Shaping a Minibinder Against a Bacterial DUF4160 Protein

The surface we are covering today belongs to a bacterial DUF4160 domain-containing protein. It has two neighboring parts: a short strand that runs into a loop, and one face of a helix lined with aromatic, aliphatic and polar side chains. Our binder is a helical miniprotein of 85 residues.

Here is the target: MPTVLNVFGYRFFFYSNDHDPPHIHVEKGNATAKFLLRPIELVKSKGFGAKDLKEIRKFIELYQLTLERSWNEYFDNK

And here is the starting binder: DSVFILGARIILLLHQAFSDPAIQNYWNNRFEAAIYRYRGDSARLQRELERLIDELERREASTPRQRRLIREMRRAVREYFRRNA

The predicted pose of the binder on its target:
Amino acid sequence: MPTVLNVFGYRFFFYSNDHDPPHIHVEKGNATAKFLLRPIELVKSKGFGAKDLKEIRKFIELYQLTLERSWNEYFDNK
Amino acid sequence: DSVFILGARIILLLHQAFSDPAIQNYWNNRFEAAIYRYRGDSARLQRELERLIDELERREASTPRQRRLIREMRRAVREYFRRNA
């Protein structure tokens, strides 16, 4: 379960699933969310408010290439 | 846009300019701390962010590419505070 990025208390990471489309999980405290990367789309959320989710989406937009590269590098070896 | 989005942009440019994890972690922490500490004081936050960017350039930059990315950081900071003043 690699962590890709930590920024302002948000942790961005994957689970080791071979069959999922490219996505990223984010957590802060007890709150969690899952976003697809292509296109960027919220799949599910627990504990984040709407304002938090907008901010998280903007982080994912900024880091999209980094996140996609990390996904491809991790899953290309499986 | 919130000041945390500005911070995330600065950190992205830092990581593009410097691949050494020790440099990345040290400066990540300094930029994040400045934003947390001064987010309620726009003028002071701008001065502190520009000071940190100048220090980063002096201590770490050694290539034209690194200096170009640092100029982008300054531009992002100045643009943010111009829009949100």

On the target, the strand holds Leu5, Asn6 and Val7, the loop holds Phe8 and Gly9, and the helix presents Glu55, Lys58, Phe59, Leu62, Tyr63 and Thr66. The binder lays its first helix along the target's helix, while its first and second helices both meet the target's Phe8. Every structure and outcome I describe is a model's prediction, plausible but unconfirmed by experiment. Each candidate carries one or more replacements in the binder and is compared with the baseline, the best design up to that point.

We begin with W27F/I35V, in the binder's second helix. Trp27 has no lasting contact with the target, and Ile35 rests against the target's Phe8. The candidate ranks about level with the baseline, so we keep the starting design. Phe27 is also out of contact, Val35 still reaches Phe8, and the binder's Asn28 picks up a hydrogen bond to the backbone of the target's Asn6. A smaller branched side chain seems adequate at position 35.

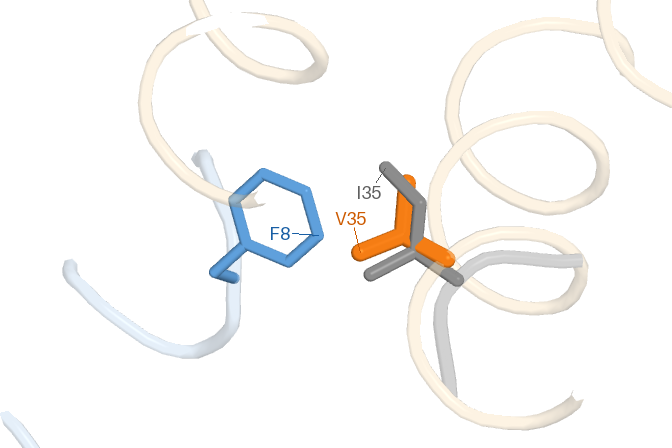
The I35V replacement beside the target's Phe8, with the old side chain in gray, the new one in orange and target residues in blue. Each close-up shows one of several predicted models, with close polar atoms joined by dashes; the text counts only contacts that most of the models share.

Now take I5Y/L12Y, in the first helix. Ile5 lies against the target's Lys58 and Phe59, and Leu12 against its Leu62 and Tyr63. The pair is predicted to improve binding and becomes the baseline. Tyr5 keeps the old contacts and extends to Leu62, while Tyr12 keeps its own and adds a hydrogen bond with Tyr63 that involves the backbone. Broad rings probably cover this helical face more fully, though we cannot divide the credit between them.

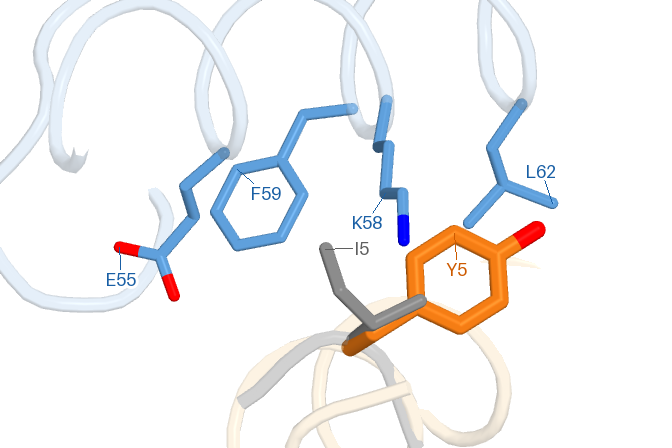
The I5Y replacement with the target's Glu55, Lys58, Phe59 and Leu62.

Y5T changes the tyrosine that now spans the target's Lys58, Phe59 and Leu62. This candidate ranks lower, and we keep Tyr5. Threonine only grazes Glu55, Lys58 and Phe59, and a hydrogen bond regained between the binder's Ser2 and the target's Glu55 does not make up the difference. A short polar side chain apparently leaves too much greasy surface uncovered.

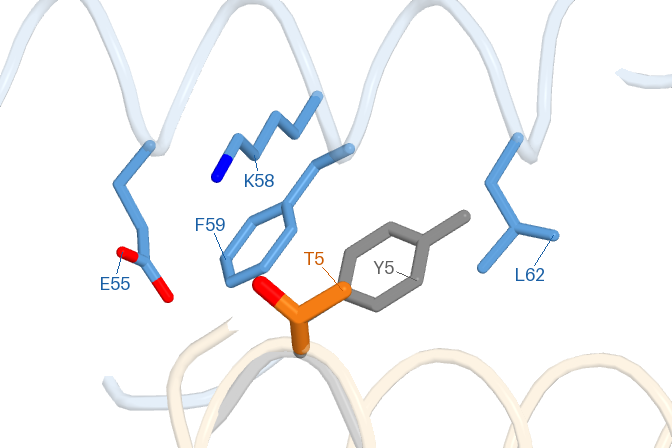
The Y5T replacement with the target's Glu55, Lys58, Phe59 and Leu62.

Over on the second helix, N28Q lengthens an asparagine that just brushes the target's Asn6. The calculation favors it, and it joins the baseline. Gln28 hydrogen bonds to the backbone of Asn6, and the binder's Ile11 now settles against the target's Phe8. The extra methylene may let the amide reach the strand comfortably. Asparagine made such a bond in our first candidate without any gain, so geometry or the added packing may matter too.

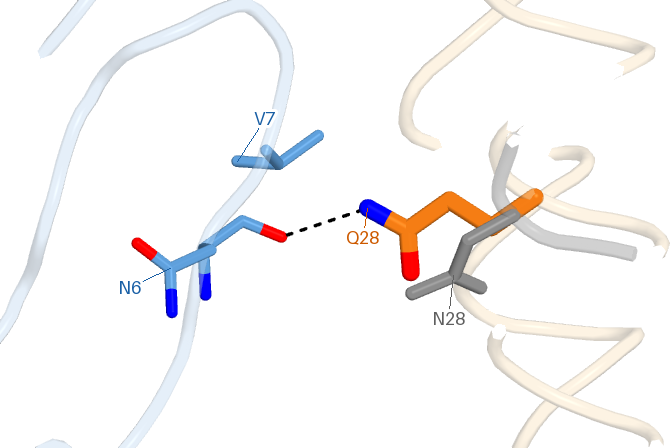
The N28Q replacement with the target's Asn6 and Val7.

Y36R concerns a tyrosine that both leans on the target's Phe8 and hydrogen bonds to its backbone. The replacement is computed to be unfavorable, so Tyr36 stays. Arginine makes both kinds of contact, which leaves the loss unexplained by contacts alone. Perhaps a rigid ring suits this spot better than a flexible, charged chain.

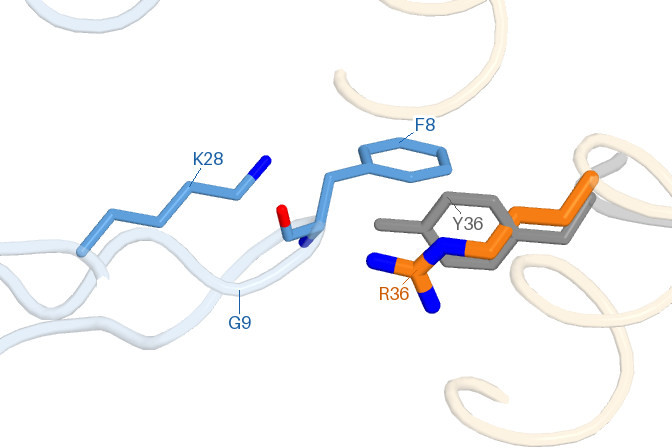
The Y36R replacement with the target's Phe8, Gly9 and Lys28.

With Q16K we visit the edge of the site, where the binder's Gln16 lightly touches the target's Thr66. The ranking is essentially unchanged, and so is the baseline. Lys16 finds no steady partner. Elsewhere, the binder's Arg9 closes on the target's Leu62, and its Ala8 loses a backbone hydrogen bond with Tyr63. The Thr66 contact seems to count for little.

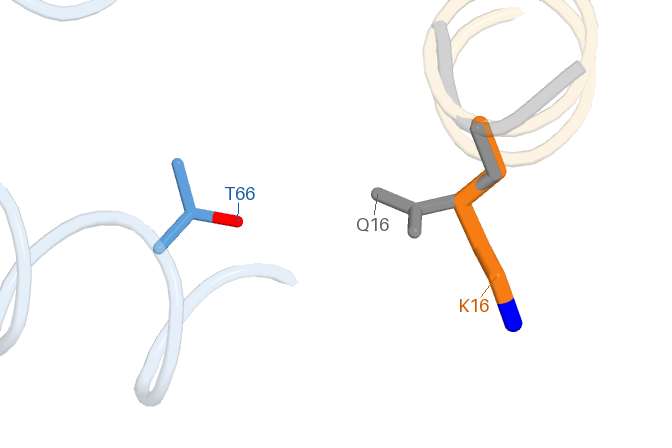
The Q16K replacement with the target's Thr66.

F4Y adds a hydroxyl to the binder's Phe4, which sits against the target's Phe8. The calculation is indifferent, and we retain phenylalanine. Tyr4 meets Phe8 as before, suggesting that the ring provides the contact and the hydroxyl adds little.

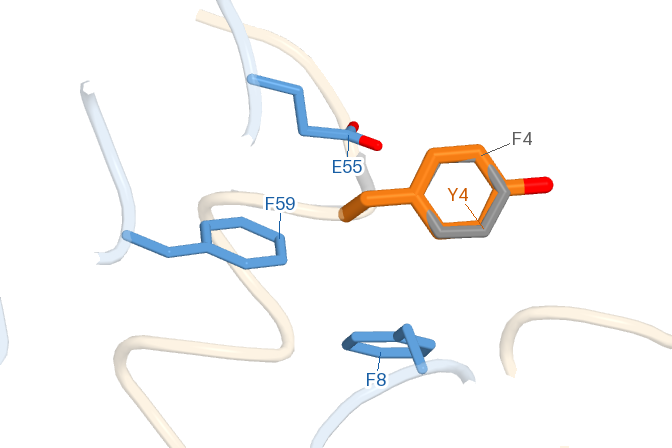
The F4Y replacement with the target's Phe8, Glu55 and Phe59.

R9F/E32I alters both helices. Arg9 only skims the target's Leu62, whereas Glu32 lies against the target's Phe8 and hydrogen bonds to its backbone. This pair is predicted to impair binding severely and is set aside. Phe9 presses on Leu62, and Ile32 still touches Phe8 but loses the hydrogen bond. The binder's Ile11 also shifts from Phe8 to Val7. Leaving the loop's backbone without a polar partner is a likely cost, but either replacement could contribute.

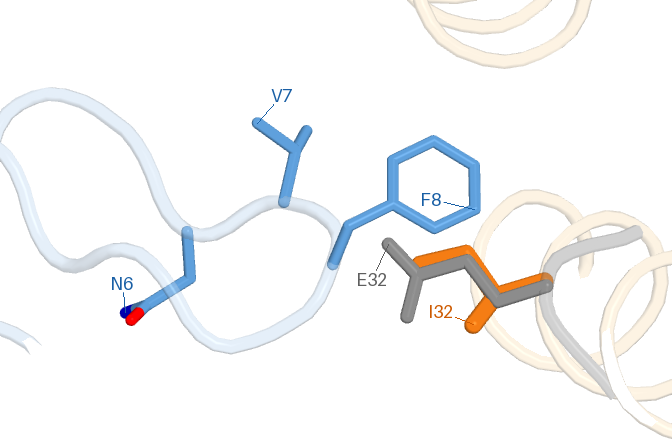
The E32I replacement with the target's Asn6, Val7 and Phe8.

Q28E swaps an amide for a carboxylate where the binder's Gln28 bonds to the backbone of the target's Asn6. The candidate ranks far lower, and glutamine remains. Glu28 makes no stable contact with the target. The two side chains are nearly the same size, but glutamate cannot normally donate a hydrogen bond. I infer that the strand offers a backbone carbonyl, which would welcome an amide and repel a negative charge.

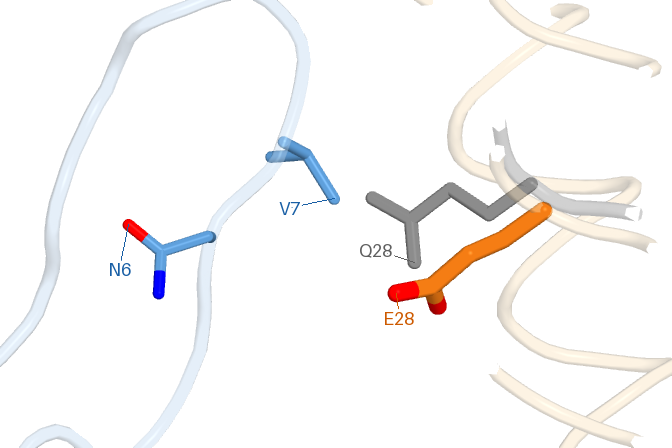
The Q28E replacement with the target's Asn6 and Val7.

R9V, on its own, replaces the arginine that glances off the target's Leu62. It comes out about even with the baseline and is not adopted. Valine makes a firmer contact with Leu62, yet this small hydrophobic patch evidently buys little.

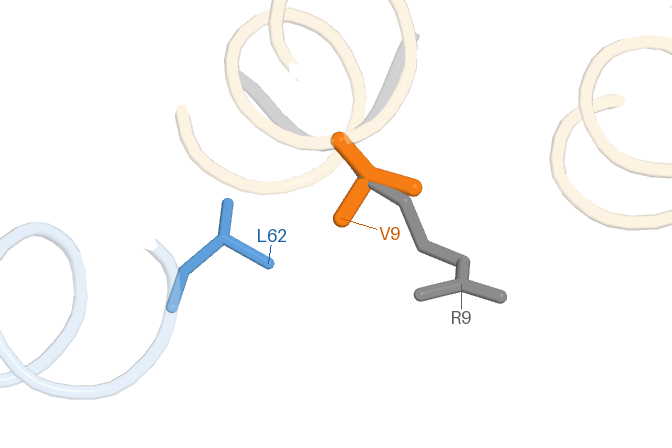
The R9V replacement with the target's Leu62.

Consider A8P/E32Y. The binder's Ala8 nestles against the target's Phe59 and makes a backbone hydrogen bond with Tyr63, while Glu32 holds the target's Phe8 by packing and a hydrogen bond. The calculation strongly disfavors the pair, and we drop it. The model cannot place this binder reliably, so there are no new contacts to read. Proline may distort the first helix, and tyrosine may crowd the target's loop. Either could be responsible.

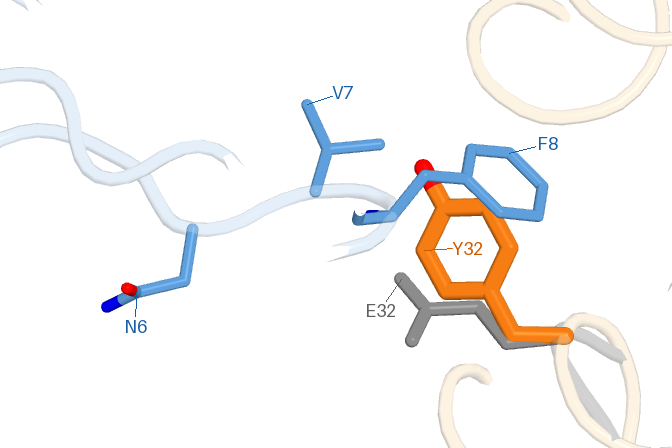
The E32Y replacement, laid onto the earlier design's pose, with the target's Asn6, Val7 and Phe8.

R9M offers a long, uncharged side chain in place of the arginine at the fringe of the target's Leu62. The computed effect is neutral, and the baseline stands. Methionine touches Leu62 just as lightly, so the positive charge here looks dispensable.

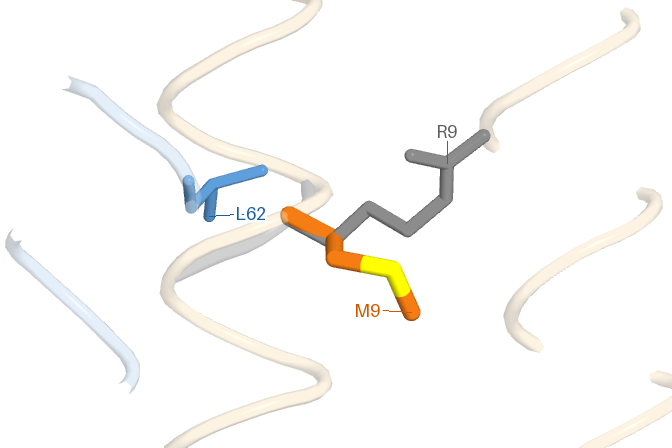
The R9M replacement with the target's Leu62.

R9I puts a branched side chain at that same loose contact with the target's Leu62. Its rank is about the same, so Arg9 stays. Isoleucine sits snugly against Leu62, as valine does, with no clear benefit. Position 9 looks tolerant, which points suspicion toward Glu32 in the R9F/E32I pair, although phenylalanine has not been tested alone.

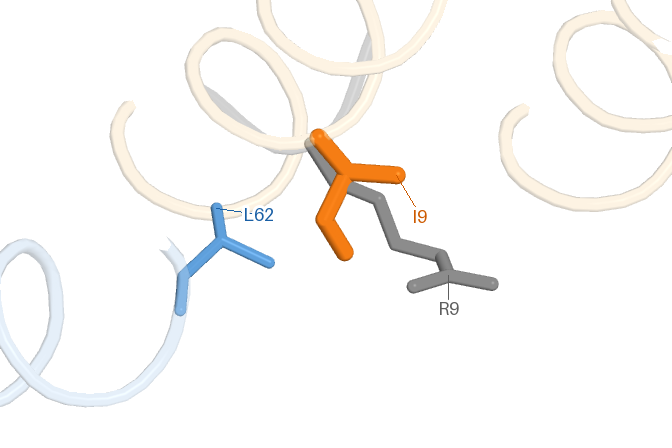
The R9I replacement with the target's Leu62.

Farther along the first helix comes H15K. The histidine makes only faint contact with the target's Leu5 and Tyr63. This replacement is predicted to stabilize the complex, and we carry it forward. Lys15 lies against Leu5. Lysine has a long hydrocarbon stem, which plausibly covers the leucine while leaving the charged tip in water.

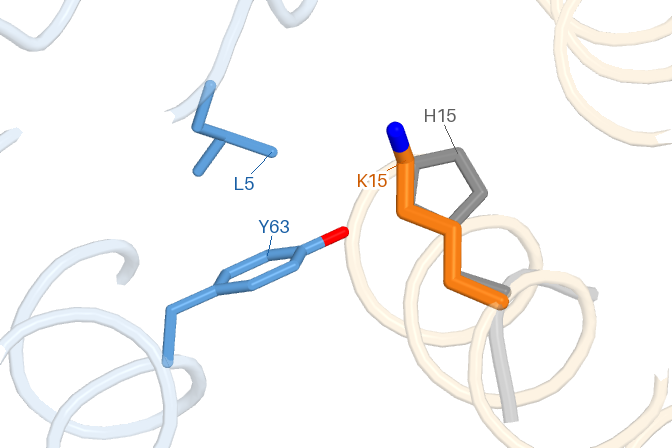
The H15K replacement with the target's Leu5 and Tyr63.

I11K brings lysine to the position where the binder's Ile11 rests on the target's Phe8. The candidate is computed to be highly unfavorable, and we keep isoleucine. No dependable bound arrangement emerges. Position 11 is probably more enclosed than position 15, so a lysine here would have to bury its charge among hydrophobic neighbors.

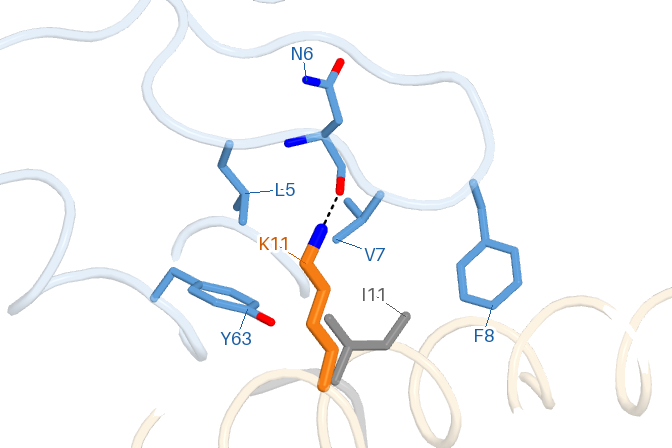
The I11K replacement with the target's Leu5, Asn6, Val7, Phe8 and Tyr63.

Y5D/Q28E introduces two acids. Tyr5 covers the target's Lys58, Phe59 and Leu62, and Gln28 bonds to the backbone of its Asn6. The result ranks far below the baseline and goes no further. The model is left unsure where the binder sits. Aspartate seems a poor cover for a largely hydrophobic patch, even with Lys58 nearby, but Q28E causes a large drop by itself, so we cannot judge Y5D separately.

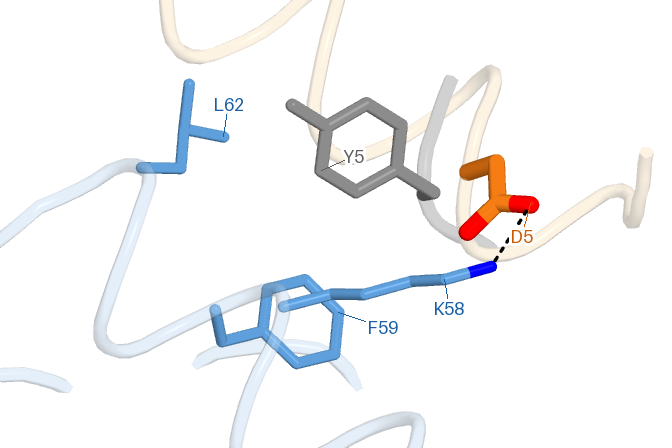
The Y5D replacement with the target's Lys58, Phe59 and Leu62.

L56M/E60V takes us to the binder's third helix, where neither original residue is in regular contact with the target. Predicted binding is about the same, and we leave the baseline alone. Met56 and Val60 also stay clear of the target, which probably explains the lack of effect.

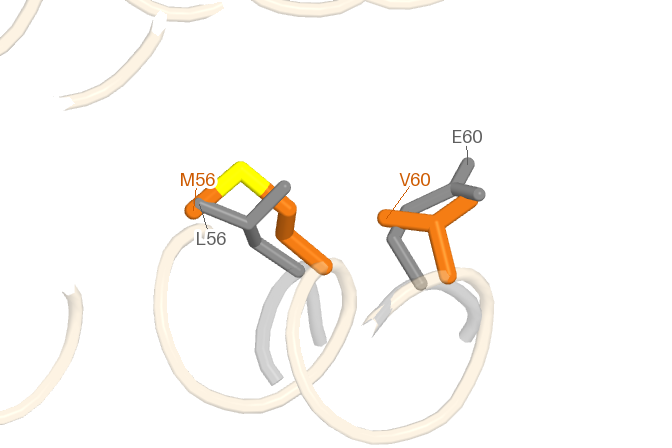
The L56M/E60V replacements, with no target residue close enough to be drawn.

Back in the first helix, G7F puts a ring on a glycine that just reaches the target's Phe8. It is predicted to destabilize the complex greatly, so Gly7 remains. The model finds no convincing way to dock this candidate. Glycine likely leaves room for the helix to approach the target, and a phenyl ring would compete for that space.

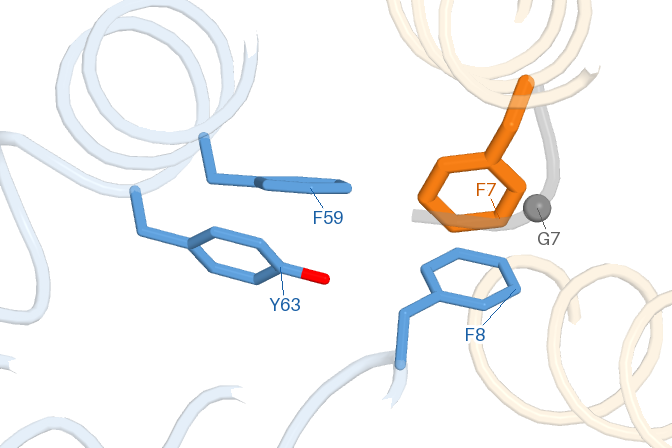
The G7F replacement with the target's Phe8, Phe59 and Tyr63.

F4W enlarges the binder's ring that lies against the target's Phe8. The calculation shows no real preference, and we keep Phe4. Tryptophan maintains the contact, so this position seems to accept any of the aromatics tried. The binder's Lys15 loses its packing with the target's Leu5 at no evident net cost, a reason to hold our explanation of H15K loosely.

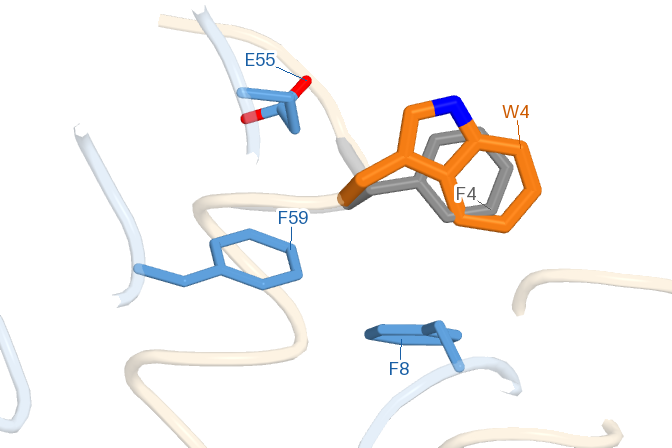
The F4W replacement with the target's Phe8, Glu55 and Phe59.

The best design, then, combines I5Y/L12Y/H15K/N28Q. It ranks far higher than the starting binder, and its interface is modelled with confidence, including a salt bridge from the binder's Asp1 to the target's Lys58.

Here is its sequence: DSVFYLGARIIYLLKQAFSDPAIQNYWQNRFEAAIYRYRGDSARLQRELERLIDELERREASTPRQRRLIREMRRAVREYFRRNA

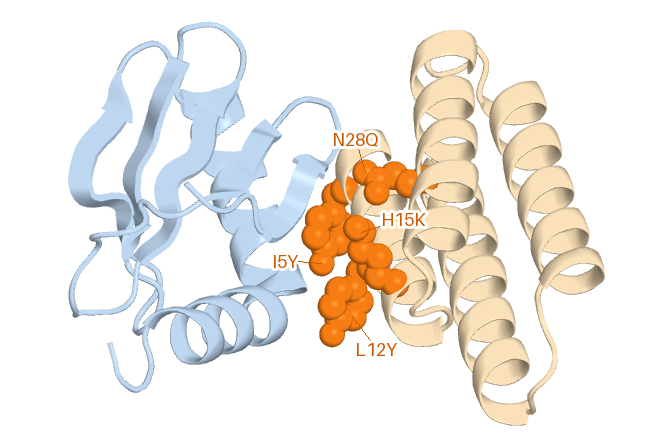
The whole final complex, with the target in pale blue, the binder in pale orange and the side chains that differ from the start as orange spheres.

So what does this target want? The predictions favor surrounding its Phe8 with hydrophobic side chains from the binder: an aromatic at position 4, isoleucine at 11, a branched aliphatic at 35 and tyrosine at 36. They favor polar partners for the exposed backbone of its strand and loop, with Gln28 reaching Asn6, and Glu32 and Tyr36 reaching Phe8. Across the target's Lys58, Phe59, Leu62 and Tyr63, they favor the tyrosine pair at binder positions 5 and 12, with lysine at 15 beside the target's Leu5.

Binder positions 9 and 16 and the tested sites on the third helix appear to offer some freedom. The predictions argue against a short polar residue at 5, a bulky ring at 7, lysine at 11, an acid at 28 and arginine at 36. They also suggest preserving Ala8 and Glu32, though those were changed only in pairs. Overall, the model favors a binder that covers the hydrophobic surface broadly, stays small where it approaches closely, and gives the target's backbone suitable hydrogen-bonding partners.